# A nanobody against a YigZ family protein

## The starting design and how it sits

The starting design is a 125-residue nanobody (VHH) directed at a YigZ family protein from a Clostridiales bacterium.

Target sequence: MEFAKTNEIVEKKSKFLGFLLECEDEETIKKALECLKKEHKKANHICWAGRMKSPFFEKAVDDGEPSGTAGRPILGVMQKKDKQNACIFVVRYFGGIKLGAGGLVRAYAKVAADLLQ

Starting nanobody: QVQLQESGGGLVQAGGSLRLSCAASGRTSSIIVMGWFRKAPGKEREFVAAIILGLDVTYYADSVKGRFAFSRDNAKNTVYLQMNSLKPEDTAVYYCVANLDSSSSSSSGDDDDYWGQGTQVTVSS

Structure prediction before any mutation:
Amino acid sequence: MEFAKTNEIVEKKSKFLGFLLECEDEETIKKALECLKKEHKKANHICWAGRMKSPFFEKAVDDGEPSGTAGRPILGVMQKKDKQNACIFVVRYFGGIKLGAGGLVRAYAKVAADLLQ
Amino acid sequence: QVQLQESGGGLVQAGGSLRLSCAASGRTSSIIVMGWFRKAPGKEREFVAAIILGLDVTYYADSVKGRFAFSRDNAKNTVYLQMNSLKPEDTAVYYCVANLDSSSSSSSGDDDDYWGQGTQVTVSS
């Protein structure tokens, strides 16, 4: 699985690993998600958002993070940047310091924004 | 430090409207995220709407999209949640939250998140 871009940020000792996938079908997203699950078996969360134009697809997944704190911020950034036919995955490892809801929104949005600059 | 003061809650009939306000004071230039969450009896606190200020990104929970509108007045350091077409299911305590970009004020836990006191919204049928 080849990603167009990857990055990493650290917030409150948690690592957030970003992966930009350019794709035009949902099956490619499923394959990428399975690859990330195998490579990152100890990750606490693998959150993601995807947008495709034809056929229309938009999805945001929080994967155990509090509702609206992970996948939705990623999708919001993709929409603001008008990024289509792509999926952004963010793999999180806990660092021992909890982030609150606002801090999570900031972290996930920052990973996505940095991937799309 | 940031202090958040919420207002605008109350009792309203279904189909009606309310506007919530959240005024921020203190280190307001360090705020990166502002948002609204709500807590109803018997339910976990849930996301409603947020803005990511540095990116100018605003987004909503699916349950309120198209009915609620988030806005801000930078001169007053205040954000608003305009709630239209209210339903009994919107009944909850609504909380304003702010997250600050402050590496120098880092402490354990959720210290970079600041919460208002909450304001009750009750929608009667």

Residues are numbered sequentially along each chain, without an antibody numbering scheme. All structures and effects on binding are computed, and none has been tested experimentally.

The nanobody sits across two target helices and their neighbouring loops. Its Ile32 and Val33 (CDR1) and Ile52 and Leu55 (CDR2) cover the helix carrying target Val105, Arg106, Ala109 and Ala113. At the start of that helix, binder Asp113 (CDR3) hydrogen-bonds to the backbone of target Ala101, Gly102 and Gly103. Binder Val57 and Tyr59 lie along the other helix, between target Arg72 and Lys80. Salt bridges join binder Asp56, Asp62, Asp101 and Asp112 to target Lys80, Arg72, Arg106 and Lys12, respectively.

Each candidate carries one substitution in the binder and is compared with the reference, meaning the best design so far.

## CDR3 and CDR1 around target Gly100 to Arg106

Should Asn99 be changed to Tyr, recognition of the target is predicted to deteriorate. This CDR3 asparagine rests on target Gly102, and tyrosine reaches Ala101 as well. Binder Lys65 also gains a salt bridge to target Glu58. However, binder Val33, Phe37 and Ile52 lose their respective contacts with target Arg106, Ala101 and Ala109, which suggests that the ring fits at the expense of the surrounding packing. Asn99 stays.

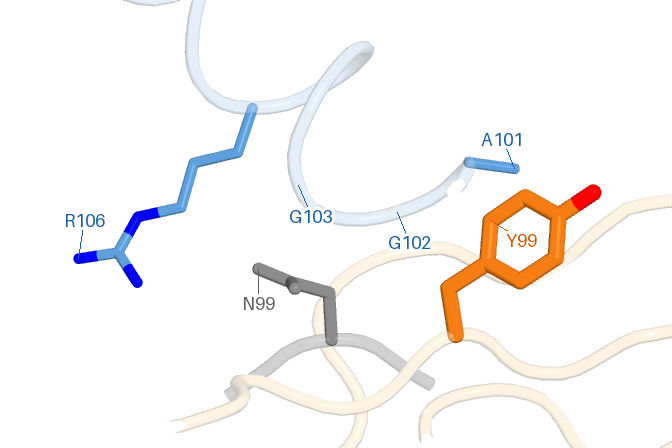
Asn99 to Tyr, with the old side chain in gray, the new one in orange, and target Ala101, Gly102, Gly103 and Arg106 in blue. Dashes in these pictures mark polar contacts in a single prediction; the text goes by what most predictions agree on, which may be fewer bonds.

Once Asp110 to Glu is introduced, the modelled interaction strengthens. The aspartate, in CDR3, only grazes target Lys98, whereas the glutamate residue forms a backbone hydrogen bond to target Lys12. Since the charge is unchanged and the bond uses the main chain, the longer side chain may help by letting the loop settle differently. This candidate becomes the reference.

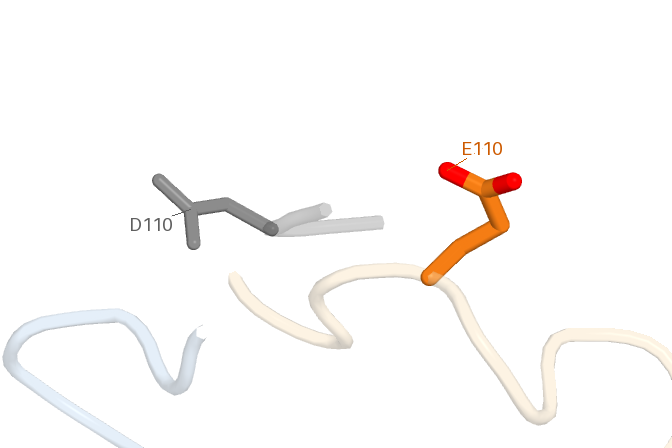
Asp110 to Glu, with the old binder overlaid on the new pose and no target residue near enough to draw.

The Asp111 to Asn candidate looks, in prediction, like neither a better nor a worse binder than the reference. Asp111 hydrogen-bonds to the backbone of target Gly100, while asparagine merely brushes that residue, and binder Phe37 loses a contact with target Thr69. Neither that bond nor the negative charge here seems essential. Asp111 is kept.

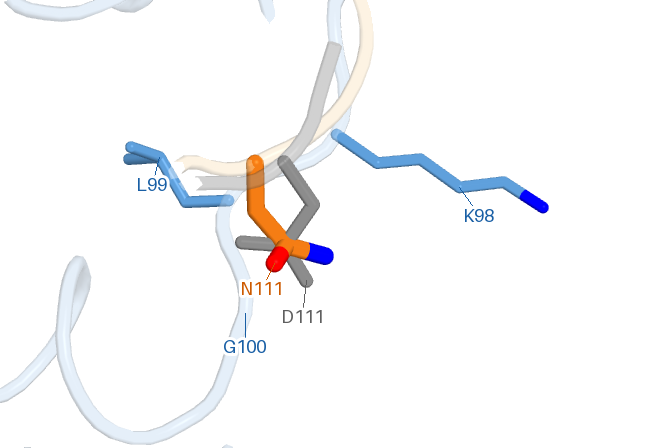
Asp111 to Asn, shown with target Lys98, Leu99 and Gly100.

Assessed for binding to the target, the Val33 to Tyr candidate is predicted to bind far less strongly than the reference. The CDR1 valine nestles against target Val105 and Arg106. Tyrosine meets Gly102 and Val105 instead, and binder Tyr59 loses its hydrogen bond to the backbone of target Gly68. The space probably suits a compact side chain, with a large ring disturbing CDR2 as well. Val33 stays.

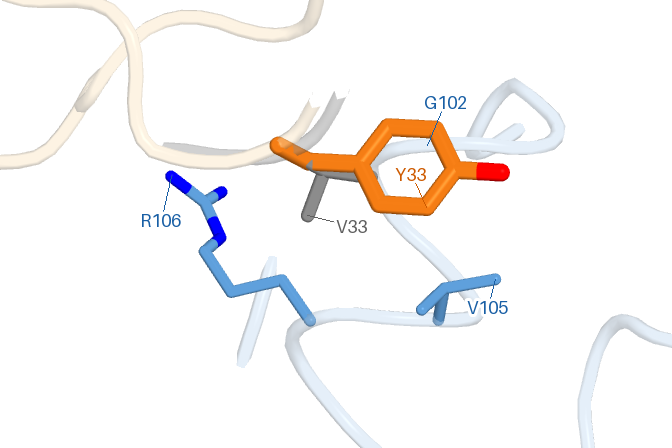
Val33 to Tyr, shown with target Gly102, Val105 and Arg106.

As long as Asn99 to Trp is included, the binder is expected to track the reference closely. Where asparagine touches target Gly102, the indole spreads over Gly68, Thr69, Ala101 and Val105, and the nanobody shifts on the target. Binder Ile32 and Tyr59 gain packing against target Gly102 and Gly68, respectively, and binder Lys65 pairs with target Glu58. In exchange, binder Val33 leaves target Arg106, and binder Phe37 leaves target Thr69 and Ala101. Gains and losses appear to cancel, and the reference is unchanged.

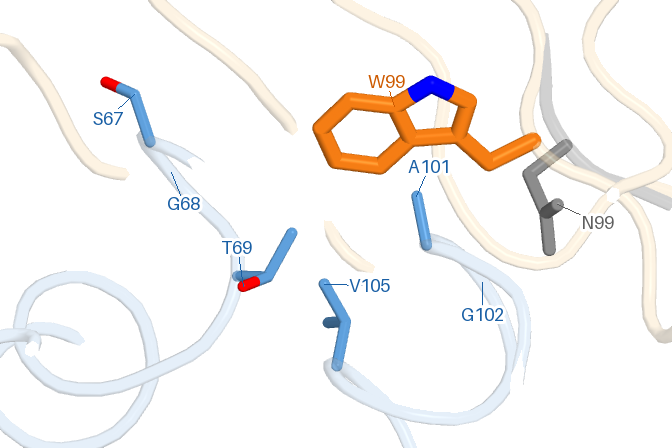
Asn99 to Trp, with the old binder overlaid on the new pose beside target Ser67, Gly68, Thr69, Ala101, Gly102 and Val105.

If Asp111 is changed to Tyr, the binder is predicted to hold the target less strongly. The hydrogen bond to the backbone of target Gly100 disappears, and the ring finds no lasting partner. Because asparagine gives up the same bond without penalty, the bulk of tyrosine is the likelier cause. Asp111 remains.

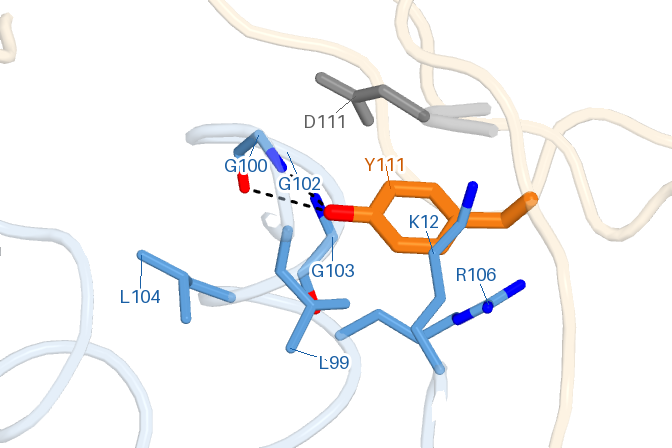
Asp111 to Tyr, with the old binder overlaid on the new pose beside target Lys12, Leu99, Gly100, Gly102, Gly103, Leu104 and Arg106.

## CDR2 and CDR3 at target Lys80, Lys12 and Arg72

Should Asp56 be changed to Leu, computed recognition of the target deteriorates. This CDR2 aspartate forms a salt bridge with target Lys80. Leucine has a similar shape but no charge and hardly reaches the lysine, so the lost ion pair plausibly explains the result. The substitution is dropped.

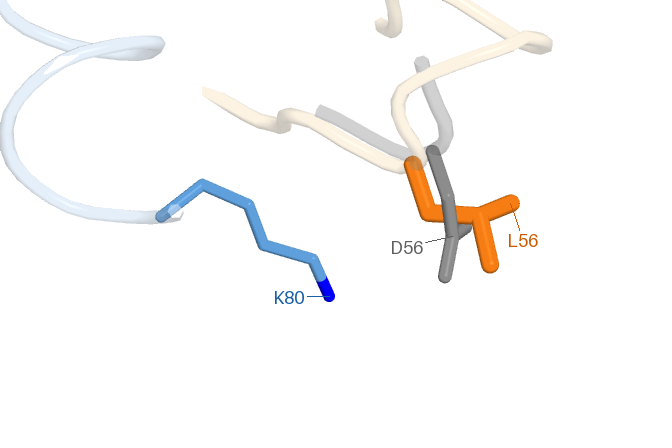
Asp56 to Leu, shown with target Lys80.

Once Asp112 to Tyr is introduced, the predicted interaction weakens sharply. In the reference, this CDR3 aspartate pairs with target Lys12. The candidate cannot be placed reliably on the target, so its contacts are unknown, but the salt bridge may be an anchor that a neutral ring cannot replace. Asp112 stays.

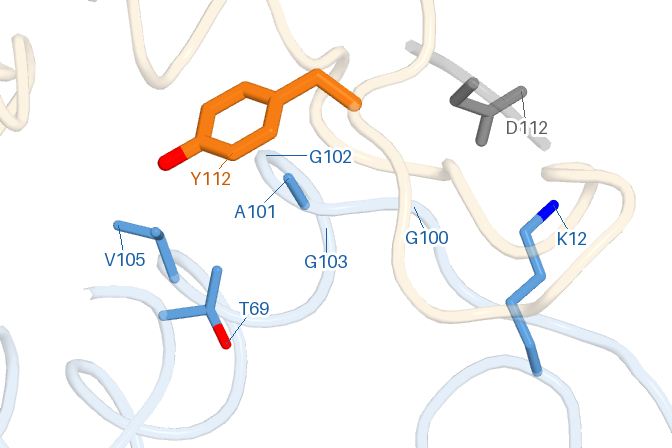
Asp112 to Tyr, with the candidate overlaid on the earlier pose beside target Lys12, Thr69, Gly100, Ala101, Gly102, Gly103 and Val105.

The Gly109 to Phe candidate looks like a worse binder than the reference when modelled. Glycine makes only glancing contact with target Ile97, and phenylalanine makes no consistent contact with the target. The contacts explain little here, though CDR3 may need the flexibility of glycine. Gly109 is kept.

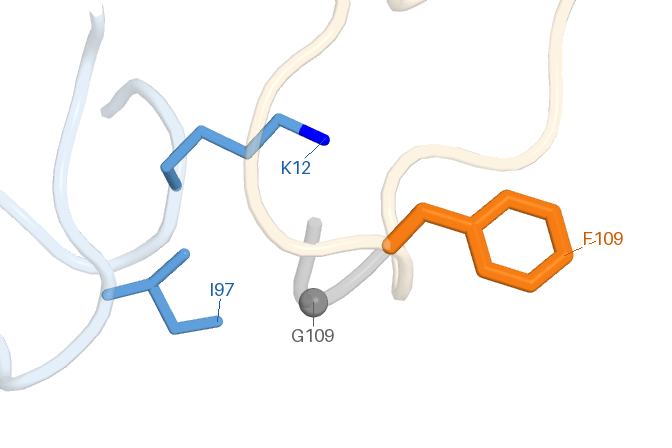
Gly109 to Phe, shown with target Lys12 and Ile97.

When the Tyr59 to Glu candidate is assessed, its predicted binding is much weaker than that of the reference. The CDR2 tyrosine lies against target Arg72, Pro73 and Val105 and hydrogen-bonds to the backbone of Gly68. Glutamate still touches Arg72, adding a salt bridge to it and a hydrogen bond to the backbone of target Gly76, but loses the other contacts. These polar gains apparently cannot replace a ring that spans both helices. Tyr59 stays.

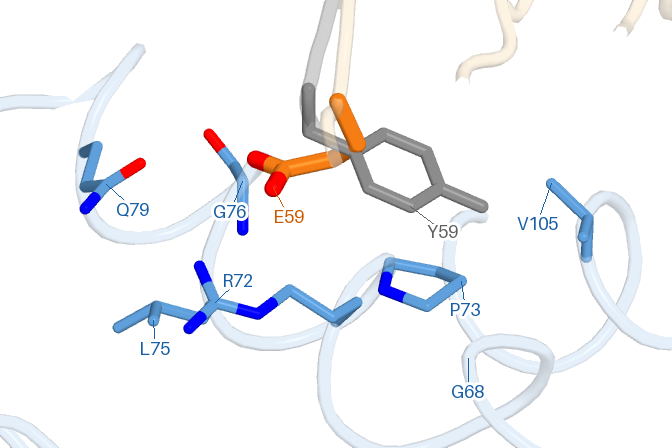
Tyr59 to Glu, shown with target Gly68, Arg72, Pro73, Leu75, Gly76, Gln79 and Val105.

## The target's Arg106 helix and the loop before it

As long as Asn99 to Ser is included, the binder is expected to underperform the reference. Serine keeps the contact with target Gly102 and adds a hydrogen bond to its backbone. Binder Val33 also reaches Gly102, and binder Lys65 pairs with target Glu58. Yet Val33 parts from target Arg106, and binder Phe37 from target Thr69 and Ala101. Tyrosine, tryptophan and serine at this position all cost Val33 and Phe37 some packing, and perhaps only tryptophan adds enough surface to compensate. Asn99 remains.

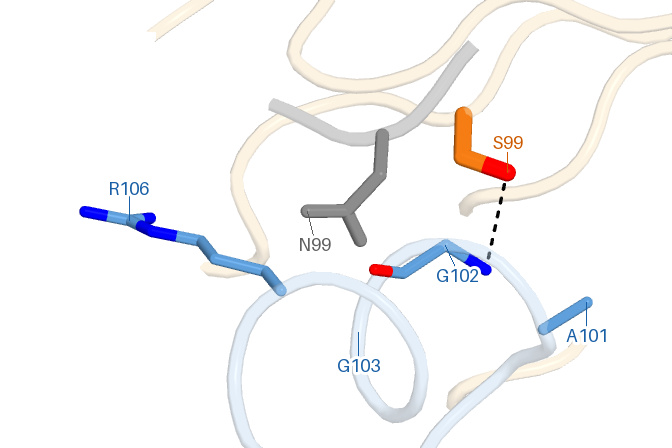
Asn99 to Ser, shown with target Ala101, Gly102, Gly103 and Arg106.

If Ile32 is changed to Tyr, the binder is predicted to hold the target more strongly. The CDR1 isoleucine leans on target Arg106, while tyrosine extends to Lys110, one helical turn along. Binder Asp101 gains a salt bridge to that lysine, although binder Phe37 loses target Thr69. Aromatic rings sit well against the long, positively charged side chains of arginine and lysine, which may explain the gain together with the new ion pair. This candidate, which also carries Glu110, becomes the reference.

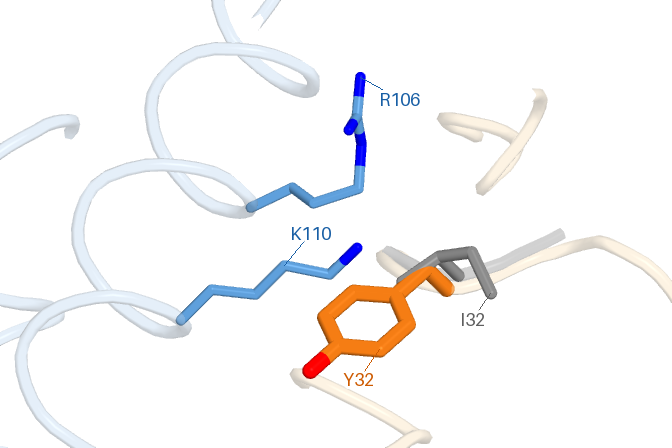
Ile32 to Tyr, shown with target Arg106 and Lys110.

Should Ser108 be changed to Ala, recognition of the target is expected to continue essentially unaltered. This CDR3 serine just skims target Ile97, and alanine has no persistent contact with the target, so the hydroxyl seems to contribute little. The reference keeps Ser108.

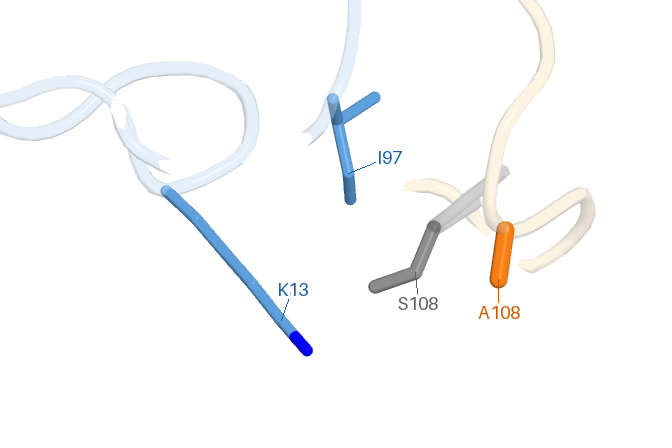
Ser108 to Ala, shown with target Lys13 and Ile97.

Once Leu55 to Asn is introduced, the computed interaction weakens greatly. The CDR2 leucine covers target Ala109 and Ala113, a small nonpolar patch on the helix. No dependable binding geometry emerges for the candidate, so the explanation is tentative, but a polar amide is a poor match for alanine methyl groups. Leu55 stays.

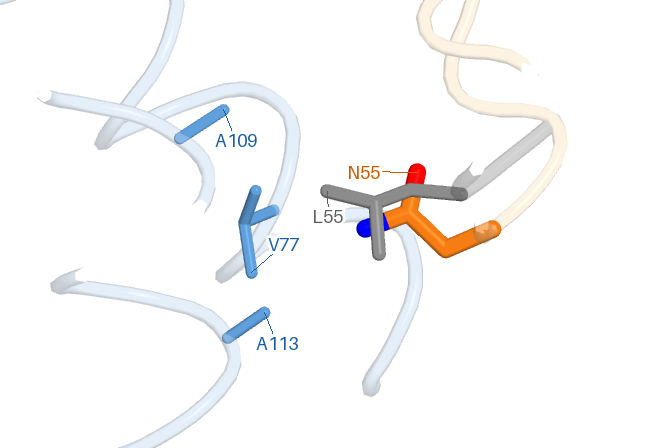
Leu55 to Asn, shown with target Val77, Ala109 and Ala113.

The Val33 to Tyr candidate, now built alongside Tyr32, looks in prediction like a far worse binder than the reference. Contact again moves from target Val105 and Arg106 to Gly102 and Val105. This time binder Tyr32, Ile52 and Val57 lose target Lys110, Ala109 and Val77, respectively. A large penalty in both backgrounds supports the idea that the ring is too bulky here. Val33 is kept.

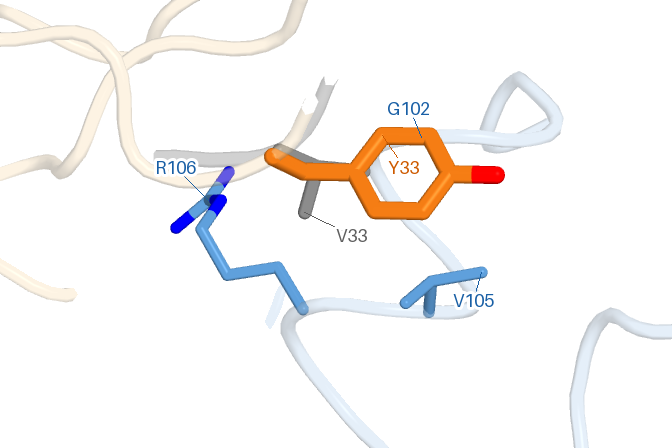
Val33 to Tyr, shown with target Gly102, Val105 and Arg106.

## The interface as a whole

The best design overall combines Asp110 to Glu with Ile32 to Tyr. It is predicted to bind better than the starting design, and its interface is modelled with confidence.

Final nanobody: QVQLQESGGGLVQAGGSLRLSCAASGRTSSIYVMGWFRKAPGKEREFVAAIILGLDVTYYADSVKGRFAFSRDNAKNTVYLQMNSLKPEDTAVYYCVANLDSSSSSSSGEDDDYWGQGTQVTVSS

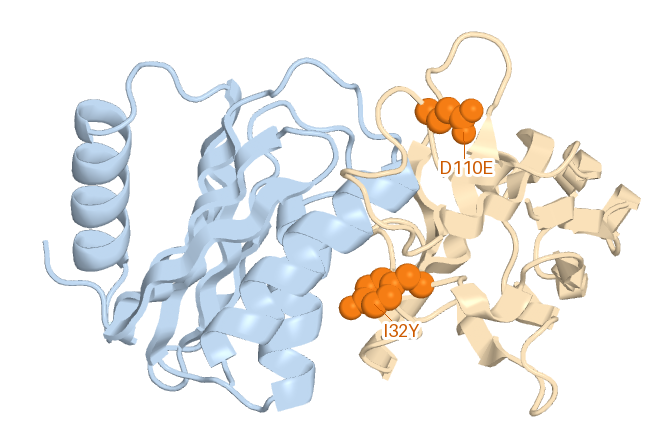
The final complex, with the target in pale blue, the binder in pale orange, and the side chains that differ from the start as orange spheres.

The predictions favor a binder with close nonpolar packing on the two helices and acidic partners for the target's basic residues. The packing comes from a compact side chain at binder position 33, a hydrophobic one at 55, and tyrosines at 59, across both helices, and at 32, against target Arg106 and Lys110. Acidic side chains are favored at binder position 56, facing target Lys80, and especially at 112, facing target Lys12, which the backbone of binder Glu110 also engages. Binder Asp113 retains its hydrogen bonds to the start of the helix, although no candidate tests its importance. At binder position 99, no replacement tried improves on asparagine, which in the final design touches target Gly102 and hydrogen-bonds to Arg106.

Modest changes, Ser108 to Ala and Asp111 to Asn, appear to be tolerated. The predictions disfavor large rings at binder positions 33, 109, 111 and 112, a polar residue at 55, and loss of the charge at 56. They also disfavor gaining a hydrogen bond or salt bridge at the cost of existing packing, as with serine at 99 or glutamate at 59.